Designing a nanobody against Trypanosoma Peroxin-14

Target, Peroxin-14 from Trypanosoma: GAMAWPEESEKRKRVSSAVQFLHDSRVKITPAANKIQFLKSKGLTTEEVCEAFEKAGQTIPLDEIKKIMN

Starting nanobody binder, numbered sequentially along its chain: QVQLQESGGGLVQAGGSLRLSCAASERTLLFLDVGWFRQGPGKEREFAAAISWNGRSTYYADSVKGRFTISRDNDKNTVYLQMNSLKPDDTAVYYCAASFFVPPRGYRDQSGYDYWGQGTQVTVSS

Backbone model:
Amino acid sequence: GAMAWPEESEKRKRVSSAVQFLHDSRVKITPAANKIQFLKSKGLTTEEVCEAFEKAGQTIPLDEIKKIMN
Amino acid sequence: QVQLQESGGGLVQAGGSLRLSCAASERTLLFLDVGWFRQGPGKEREFAAAISWNGRSTYYADSVKGRFTISRDNDKNTVYLQMNSLKPDDTAVYYCAASFFVPPRGYRDQSGYDYWGQGTQVTVSS
Repeated sequence: GAMAWPEESEKRKRVSSAVQFLHDSRVKITPAANKIQFLKSKGLTTEEVCEAFEKAGQTIPLDEIKKIMN
Repeated sequence: QVQLQESGGGLVQAGGSLRLSCAASERTLLFLDVGWFRQGPGKEREFAAAISWNGRSTYYADSVKGRFTISRDNDKNTVYLQMNSLKPDDTAVYYCAASFFVPPRGYRDQSGYDYWGQGTQVTVSS
């Protein structure tokens, strides 16, 4: 419905911003746990964090992401 | 990389107002702390105003406090600098700057910002 479109737009913004963050040269050399914690602090869901790492071409085990997001 | 674009500059009479905008072209400013800096004729670039990524903290140079207001509109992916009661001394090129990692107490320091726009000219006539 119409309500899902605004939420989907906000999800797209969060994921796009997360990908920008992950491509930053200082962030690329930062431990994965710190990157995940940063994204958690910005309000991303586990699903959004996973999508961001995938789009950034950075392989992080799903269990590691889940551990930090919980 | 994040690319920033300023707009809204121009010529205005003293006492007038302008609103500057800072936007990222294809990417959101959502996670970025943003600052405005300015460089007047023959002067070094100086801090004007800054806003944290979540909008909860704002900072102003003493020379603009009470006259300038920084704000952000995440729906429009834009940070604004509303400039009221403009004076000839406000004449400068105004630069938008941003970073994911502005250090604590570093919002006023241009070295704390990684991404910079090309600047927009503000000219305040007598």

Every structure and outcome here is computed, and none has been confirmed by experiment.

1. In the binder's CDR3 loop, Phe100 rests against target Gln20, Phe21, Asp24 and Phe38, while Tyr115 hydrogen-bonds to Asp24. How would you characterise the binding outcome of Phe100→Lys with Tyr115→Lys? Prediction: greatly impaired binding. The mutant has no reliable modelled pose. A charged lysine probably suits the two target phenylalanines poorly, though either change could be responsible. The starting design stays.

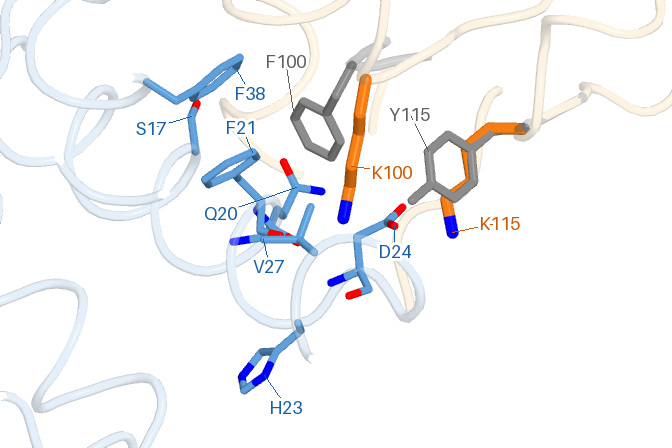
Phe100→Lys and Tyr115→Lys overlaid on the earlier pose near target Gln20, Phe21, Asp24 and Phe38, with old side chains gray, new ones orange and target residues blue. These views use one predicted model apiece and draw its polar contacts as dashes; some don't hold up in repeat predictions, and the text doesn't count them.

2. Which direction does affinity move with Phe100→Tyr alone, which adds a hydroxyl to the ring beside target Phe21 and Phe38? Prediction: downward. The complex cannot be modelled with confidence, so there are no contacts to explain why this small addition hurts here. Phe100 is retained.

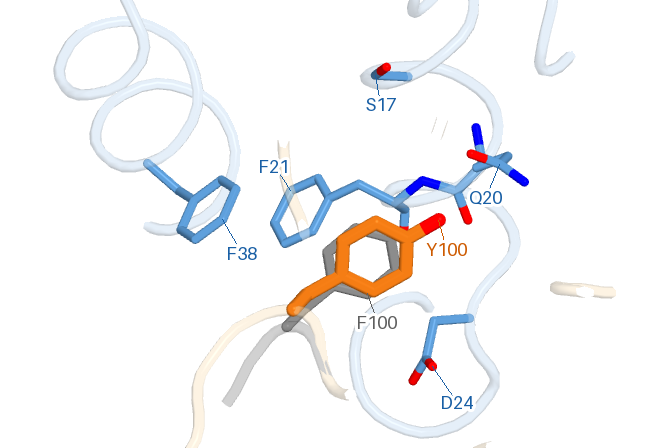
Phe100→Tyr overlaid on the earlier pose near target Gln20, Phe21, Asp24 and Phe38.

3. Binder Leu30, in CDR1, touches target Arg14 and Ser17, and binder Asp114, in CDR3, forms a salt bridge with target Arg26. Should I prioritize Leu30→Arg with Asp114→Trp when choosing binders to make? Prediction: yes, binding rises. Arg30 forms a salt bridge with target Glu10 and lies along Lys13 and Ser17, while Trp114 covers target Arg26 and Val27. Either the new charge pair or the broad ring could supply the gain. Both changes carry forward.

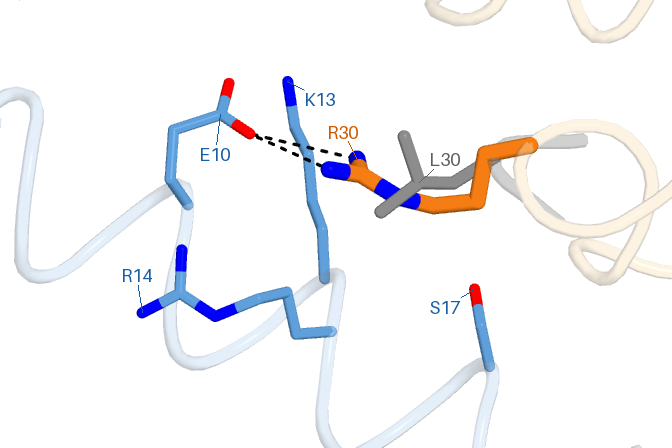
Leu30→Arg with target Glu10, Lys13, Arg14 and Ser17.

4. Binder Phe31, in CDR1, nestles among target Ser17, Ala18, Phe38, Leu39, Lys42 and Leu44, and binder Phe100 meets Phe21 and Phe38. Should I expect Phe31→Glu with Phe100→Leu to leave binding intact, or change it? Prediction: change it, much for the worse. No dependable pose emerges. Burying a carboxylate in a largely nonpolar site is probably costly, but the ring at 100 disappears too. Neither change is kept.

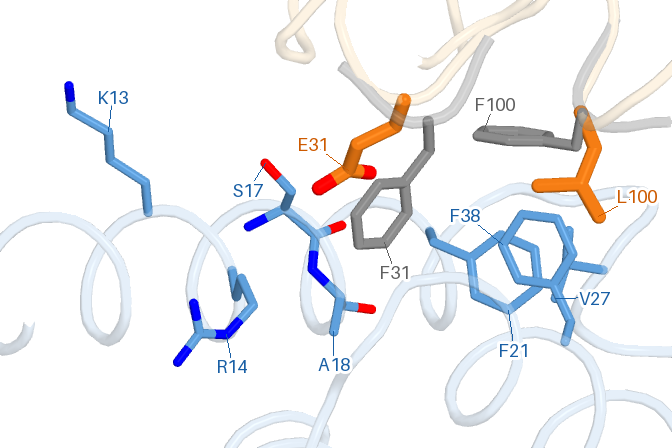
Phe31→Glu and Phe100→Leu overlaid on the earlier pose near target Ser17, Ala18, Phe21 and Phe38.

5. Binder Arg27, in CDR1, makes a backbone hydrogen bond to target Ser17. Does Arg27→Thr weaken or strengthen binding? Prediction: it strengthens binding. Thr27 sits against target Gln20, and its neighbour Thr28 gains contact with Ser17 and a backbone hydrogen bond to Gln20. The shorter side chain may let the loop settle better against this helix. The mutant becomes the best design so far.

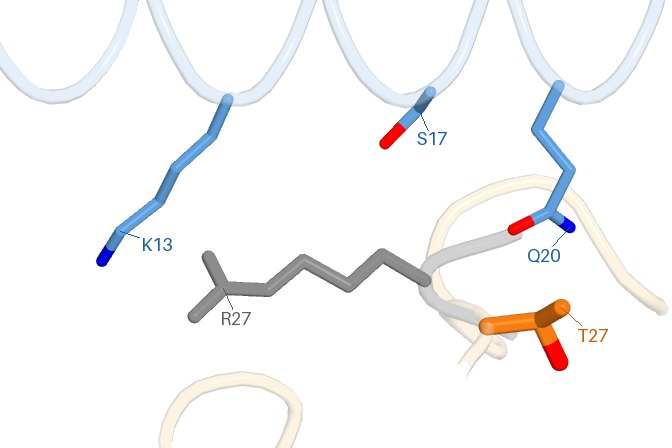
Arg27→Thr with target Lys13, Ser17 and Gln20.

6. Binder Thr28 holds those contacts with target Ser17 and Gln20, while binder Trp114 spans Asp24, Arg26 and Val27. Might the mutant with Thr28→Ser and Trp114→Ile bind more poorly? Prediction: yes, far poorer binding is expected. The pose shifts, Ser28 moves to target Lys13 and Ser17, and Ile114 reaches only Arg26. Despite new hydrogen bonds elsewhere, binder Arg30 loses its hold on Glu10, Lys13 and Ser17. Either smaller side chain might unsettle the fit, and both are dropped.

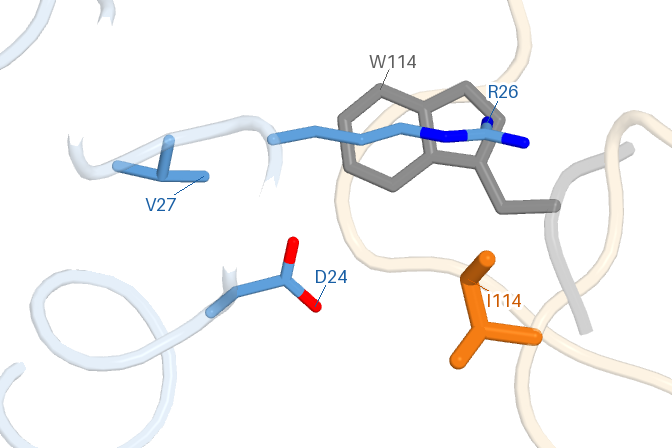
Trp114→Ile with target Asp24, Arg26 and Val27.

7. Binder Phe100 and its CDR3 neighbour Phe101 both lean on target Phe21 and Phe38, with Phe100 also touching Asp24. What is the binding outcome of Phe100→Met with Phe101→Val? Prediction: severely impaired binding. The mutant cannot be placed reliably on the target. Both replacements are hydrophobic, which suggests that greasiness alone is insufficient and that this patch prefers at least one flat ring. The pair is discarded.

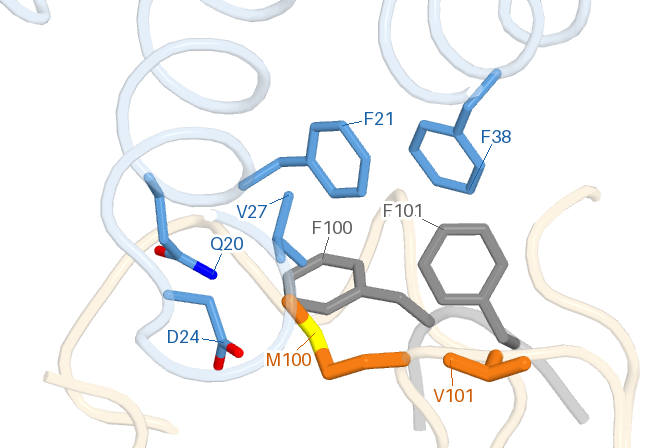
Phe100→Met and Phe101→Val overlaid on the earlier pose near target Phe21, Asp24 and Phe38.

8. Which way does affinity move with Trp114→Phe, at the binder position covering target Asp24, Arg26 and Val27? Prediction: downward. Phe114 keeps only Arg26, and although binder Phe101 picks up Val27, that does not compensate. The single ring seems too small to span what tryptophan's fused rings cover. Trp114 stays.

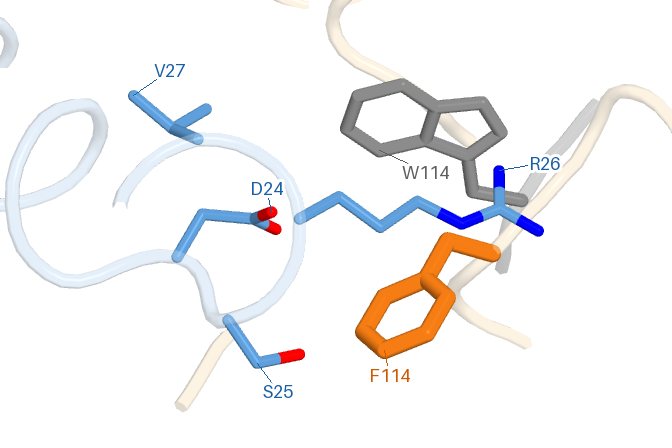
Trp114→Phe with target Asp24, Ser25, Arg26 and Val27.

9. Binder Thr28 contacts target Ser17 and Gln20, and binder Arg30 pairs with Glu10 while lying along Ser17 and the like-charged Lys13. Should I prioritize Thr28→Tyr with Arg30→Lys? Prediction: no, binding falls steeply. Tyr28 hydrogen-bonds to target Glu10 and meets Lys13 and Ser17, but Lys30 finds no lasting contact, and the binder's framework Asp75 loses a salt bridge with Lys13. The tyrosine may crowd the site, or lysine may be a poor stand-in for arginine. Neither is adopted.

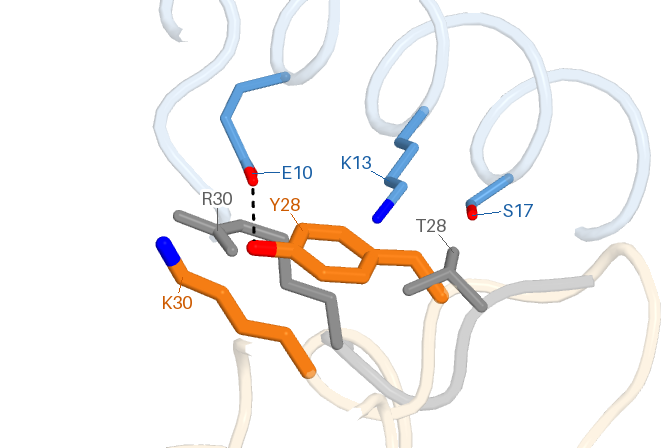
Thr28→Tyr and Arg30→Lys near target Glu10, Lys13 and Ser17, with the old binder overlaid on the new pose.

10. Should I expect Arg30→Lys alone, at the binder position touching target Glu10, Lys13 and Ser17, to leave binding intact or change it? Prediction: change it, greatly for the worse. Lys30 gives up those contacts and ends up near the like-charged target Arg14. Binder Thr27 and Thr28 lose Gln20, and Asp75 again loses its salt bridge. Positive charge alone appears unable to seat this loop, so Arg30 remains.

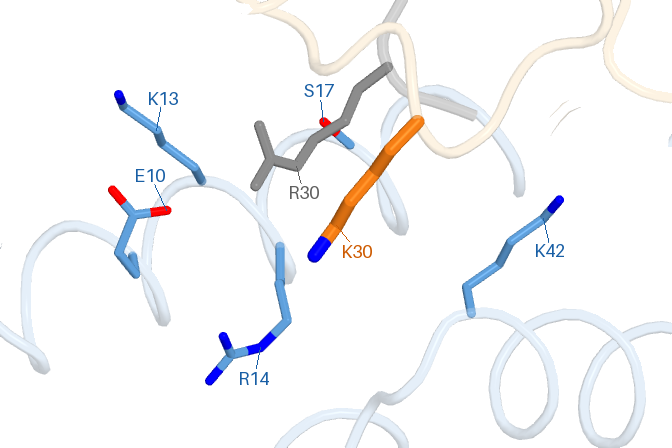
Arg30→Lys with target Glu10, Lys13, Arg14 and Ser17.

11. Binder Phe100 lies against target Phe21, Asp24 and Phe38, and binder Tyr115 hydrogen-bonds to Asp24. Does Phe100→Tyr with Tyr115→Phe weaken or strengthen binding? Prediction: it strengthens binding. Tyr100 keeps the ring's contacts and adds a hydrogen bond to target Gln20, while Phe115 only grazes Asp24. Tyr100 was unfavorable in mutant 2, so its value seems to depend on Phe115, on the changes adopted since, or on both. This is now the best design so far.

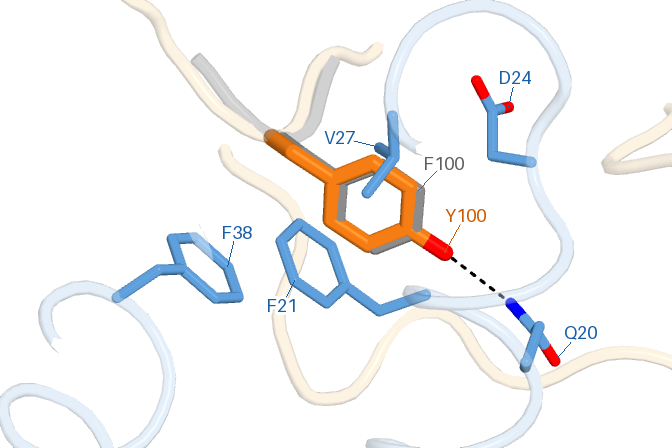
Phe100→Tyr with target Gln20, Phe21, Asp24 and Phe38.

12. In this updated binder, Trp114 still covers target Asp24, Arg26 and Val27. Might the Trp114→Phe mutant be expected to bind more poorly here? Prediction: yes, much more poorly. This time no trustworthy pose is found. The direction agrees with mutant 8, again suggesting a need for the larger ring, and tryptophan is kept.

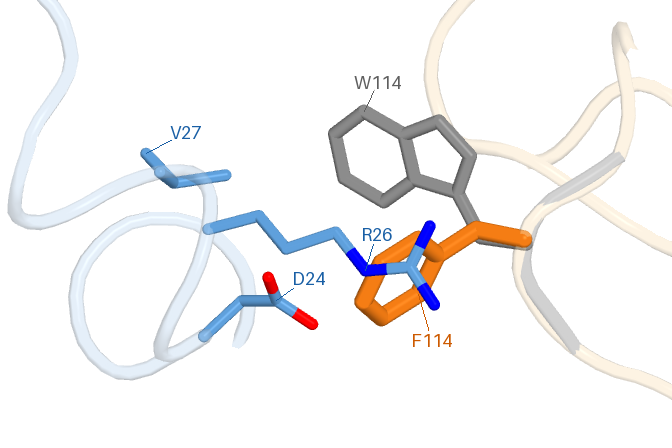
Trp114→Phe overlaid on the earlier pose near target Asp24, Arg26 and Val27.

13. Trp114→Asp replaces the binder's ring over target Asp24, Arg26 and Val27 with the starting residue, which once paired with Arg26. How would you characterise the binding outcome? Prediction: heavily impaired binding. The modelled placement is too uncertain to show whether the salt bridge returns. In this design, broad coverage appears to be worth more than an opposite charge. Trp114 is retained.

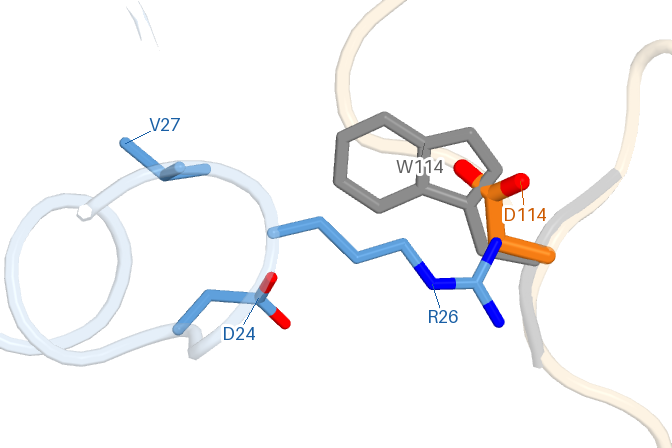
Trp114→Asp overlaid on the earlier pose near target Asp24, Arg26 and Val27.

14. Binder Arg30 has its salt bridge with target Glu10 and touches Lys13 and Ser17. Which direction does affinity move with Arg30→Gln? Prediction: nowhere; it stays about level. Gln30 rests on Ser17 and hydrogen-bonds to it. The salt bridge therefore looks dispensable, perhaps because a neutral amide gains that bond and escapes repulsion from Lys13. With no clear gain, Arg30 stays.

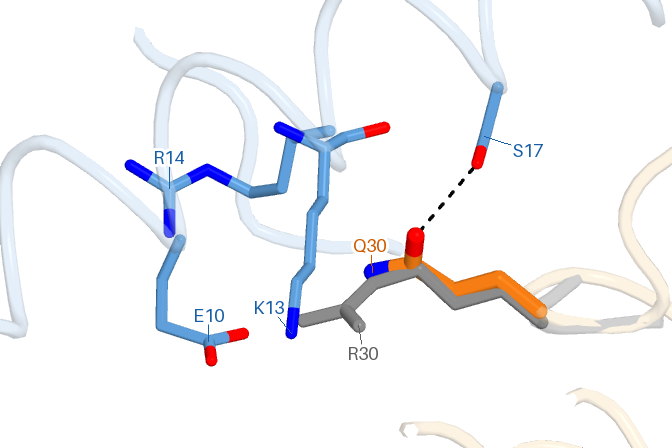
Arg30→Gln with target Glu10, Lys13, Arg14 and Ser17.

15. Binder Phe101 sits against target Phe21 and Phe38. Should I prioritize Phe101→Arg when choosing binders to make? Prediction: yes, binding rises. Arg101 only brushes target Asn34 and Phe38, so the contacts do not explain the gain. A ring is apparently unnecessary here while Tyr100 covers the aromatic patch. Arg101 joins the best design so far.

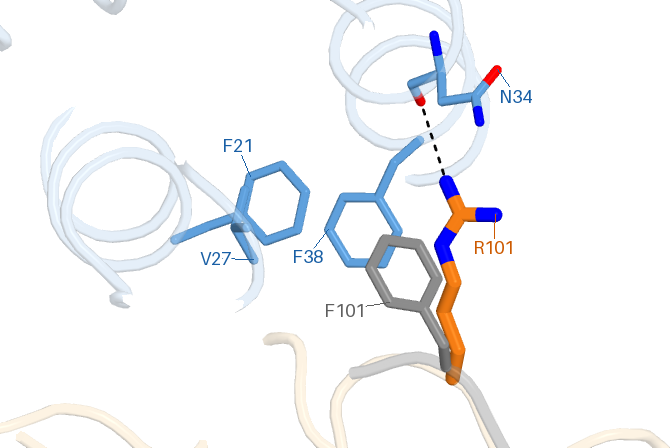
Phe101→Arg with target Phe21, Val27, Asn34 and Phe38.

16. Binder Arg30 contacts target Glu10, Lys13 and Ser17, while binder Tyr100 hydrogen-bonds to Gln20 and covers Phe21, Asp24 and Phe38. Should I expect Arg30→His with Tyr100→Val to leave binding intact, or change it? Prediction: change it, far for the worse. No credible pose results. Valine offers neither ring nor hydroxyl, a plausible cause, though histidine's share cannot be separated out. Both changes are set aside.

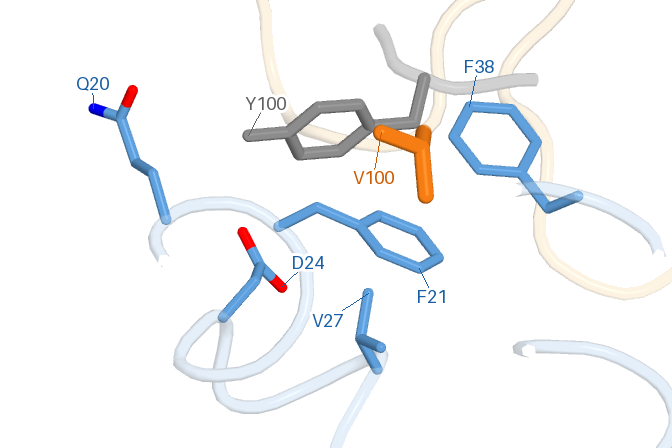
Tyr100→Val overlaid near target Gln20, Phe21, Asp24 and Phe38.

17. Does Tyr100→Phe, at the binder position that hydrogen-bonds to target Gln20 and touches Phe21, Asp24 and Phe38, weaken or strengthen binding? Prediction: it weakens binding sharply. Phe100 preserves the packing but cannot make the hydrogen bond. This single change suggests that the hydroxyl matters greatly in the present design, although it did not help the starting one. Tyr100 stays.

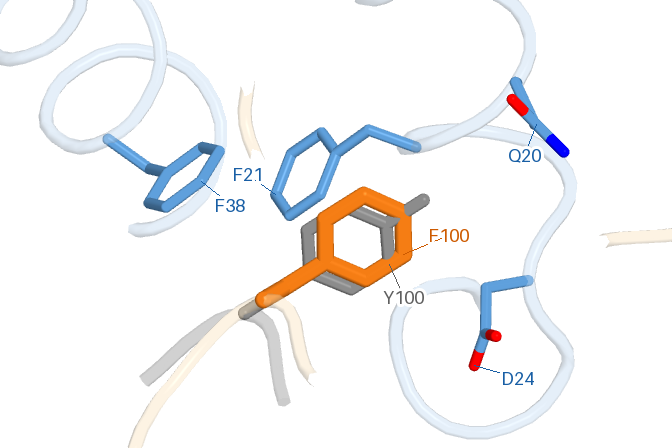
Tyr100→Phe with target Gln20, Phe21, Asp24 and Phe38.

18. Binder Trp53, in CDR2, lies against target Lys42, and binder Trp114 against Arg26 and Val27. Might the mutant with Trp53→Phe and Trp114→Val bind more poorly? Prediction: yes, far poorer binding is expected. Its position on the target cannot be established. The earlier results at 114 make valine a likely cause, leaving the effect of Phe53 unknown. Neither change is kept.

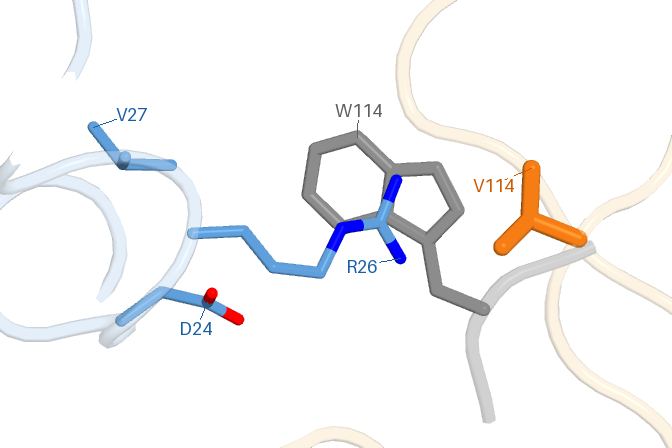
Trp114→Val overlaid near target Asp24, Arg26 and Val27.

The best design overall is mutant 15, which carries Arg27→Thr, Leu30→Arg, Phe100→Tyr, Phe101→Arg, Asp114→Trp and Tyr115→Phe. It is predicted to bind far better than the starting nanobody, and its interface is modelled with confidence.

Final sequence: QVQLQESGGGLVQAGGSLRLSCAASETTLRFLDVGWFRQGPGKEREFAAAISWNGRSTYYADSVKGRFTISRDNDKNTVYLQMNSLKPDDTAVYYCAASYRVPPRGYRDQSGYWFWGQGTQVTVSS

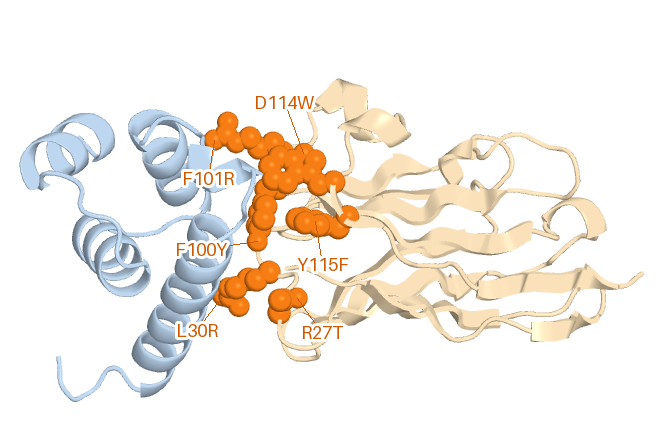
The whole final complex, with the target pale blue, the binder pale orange and side chains that differ from the start shown as orange spheres.

For this target, the predictions favor large aromatic side chains on the nonpolar patches, with polar contacts around them. Binder position 100 needs a ring against target Phe21 and Phe38, and in the final design tyrosine is preferred, probably for its hydrogen bond to Gln20. Position 114 favors tryptophan over target Arg26 and Val27. Binder Phe31 fills the site lined by Ala18, Phe38 and Leu44, and Trp53 lies on Lys42, though neither is tested alone.

Along the target helix bearing Ser17 and Gln20, the predictions favor threonine at binder position 27 and retain it at 28. Position 30 does about equally well with arginine or glutamine, both of which contact Ser17. Arg101 and Phe115 make little contact in the final model, so their roles are less certain.

The predictions argue against lysine at 30, smaller side chains at 114 and, from paired changes only, a non-aromatic residue at 100 or an acid at 31. They also caution against assuming that a conservative swap is harmless, or that a change behaves the same way once other positions have changed.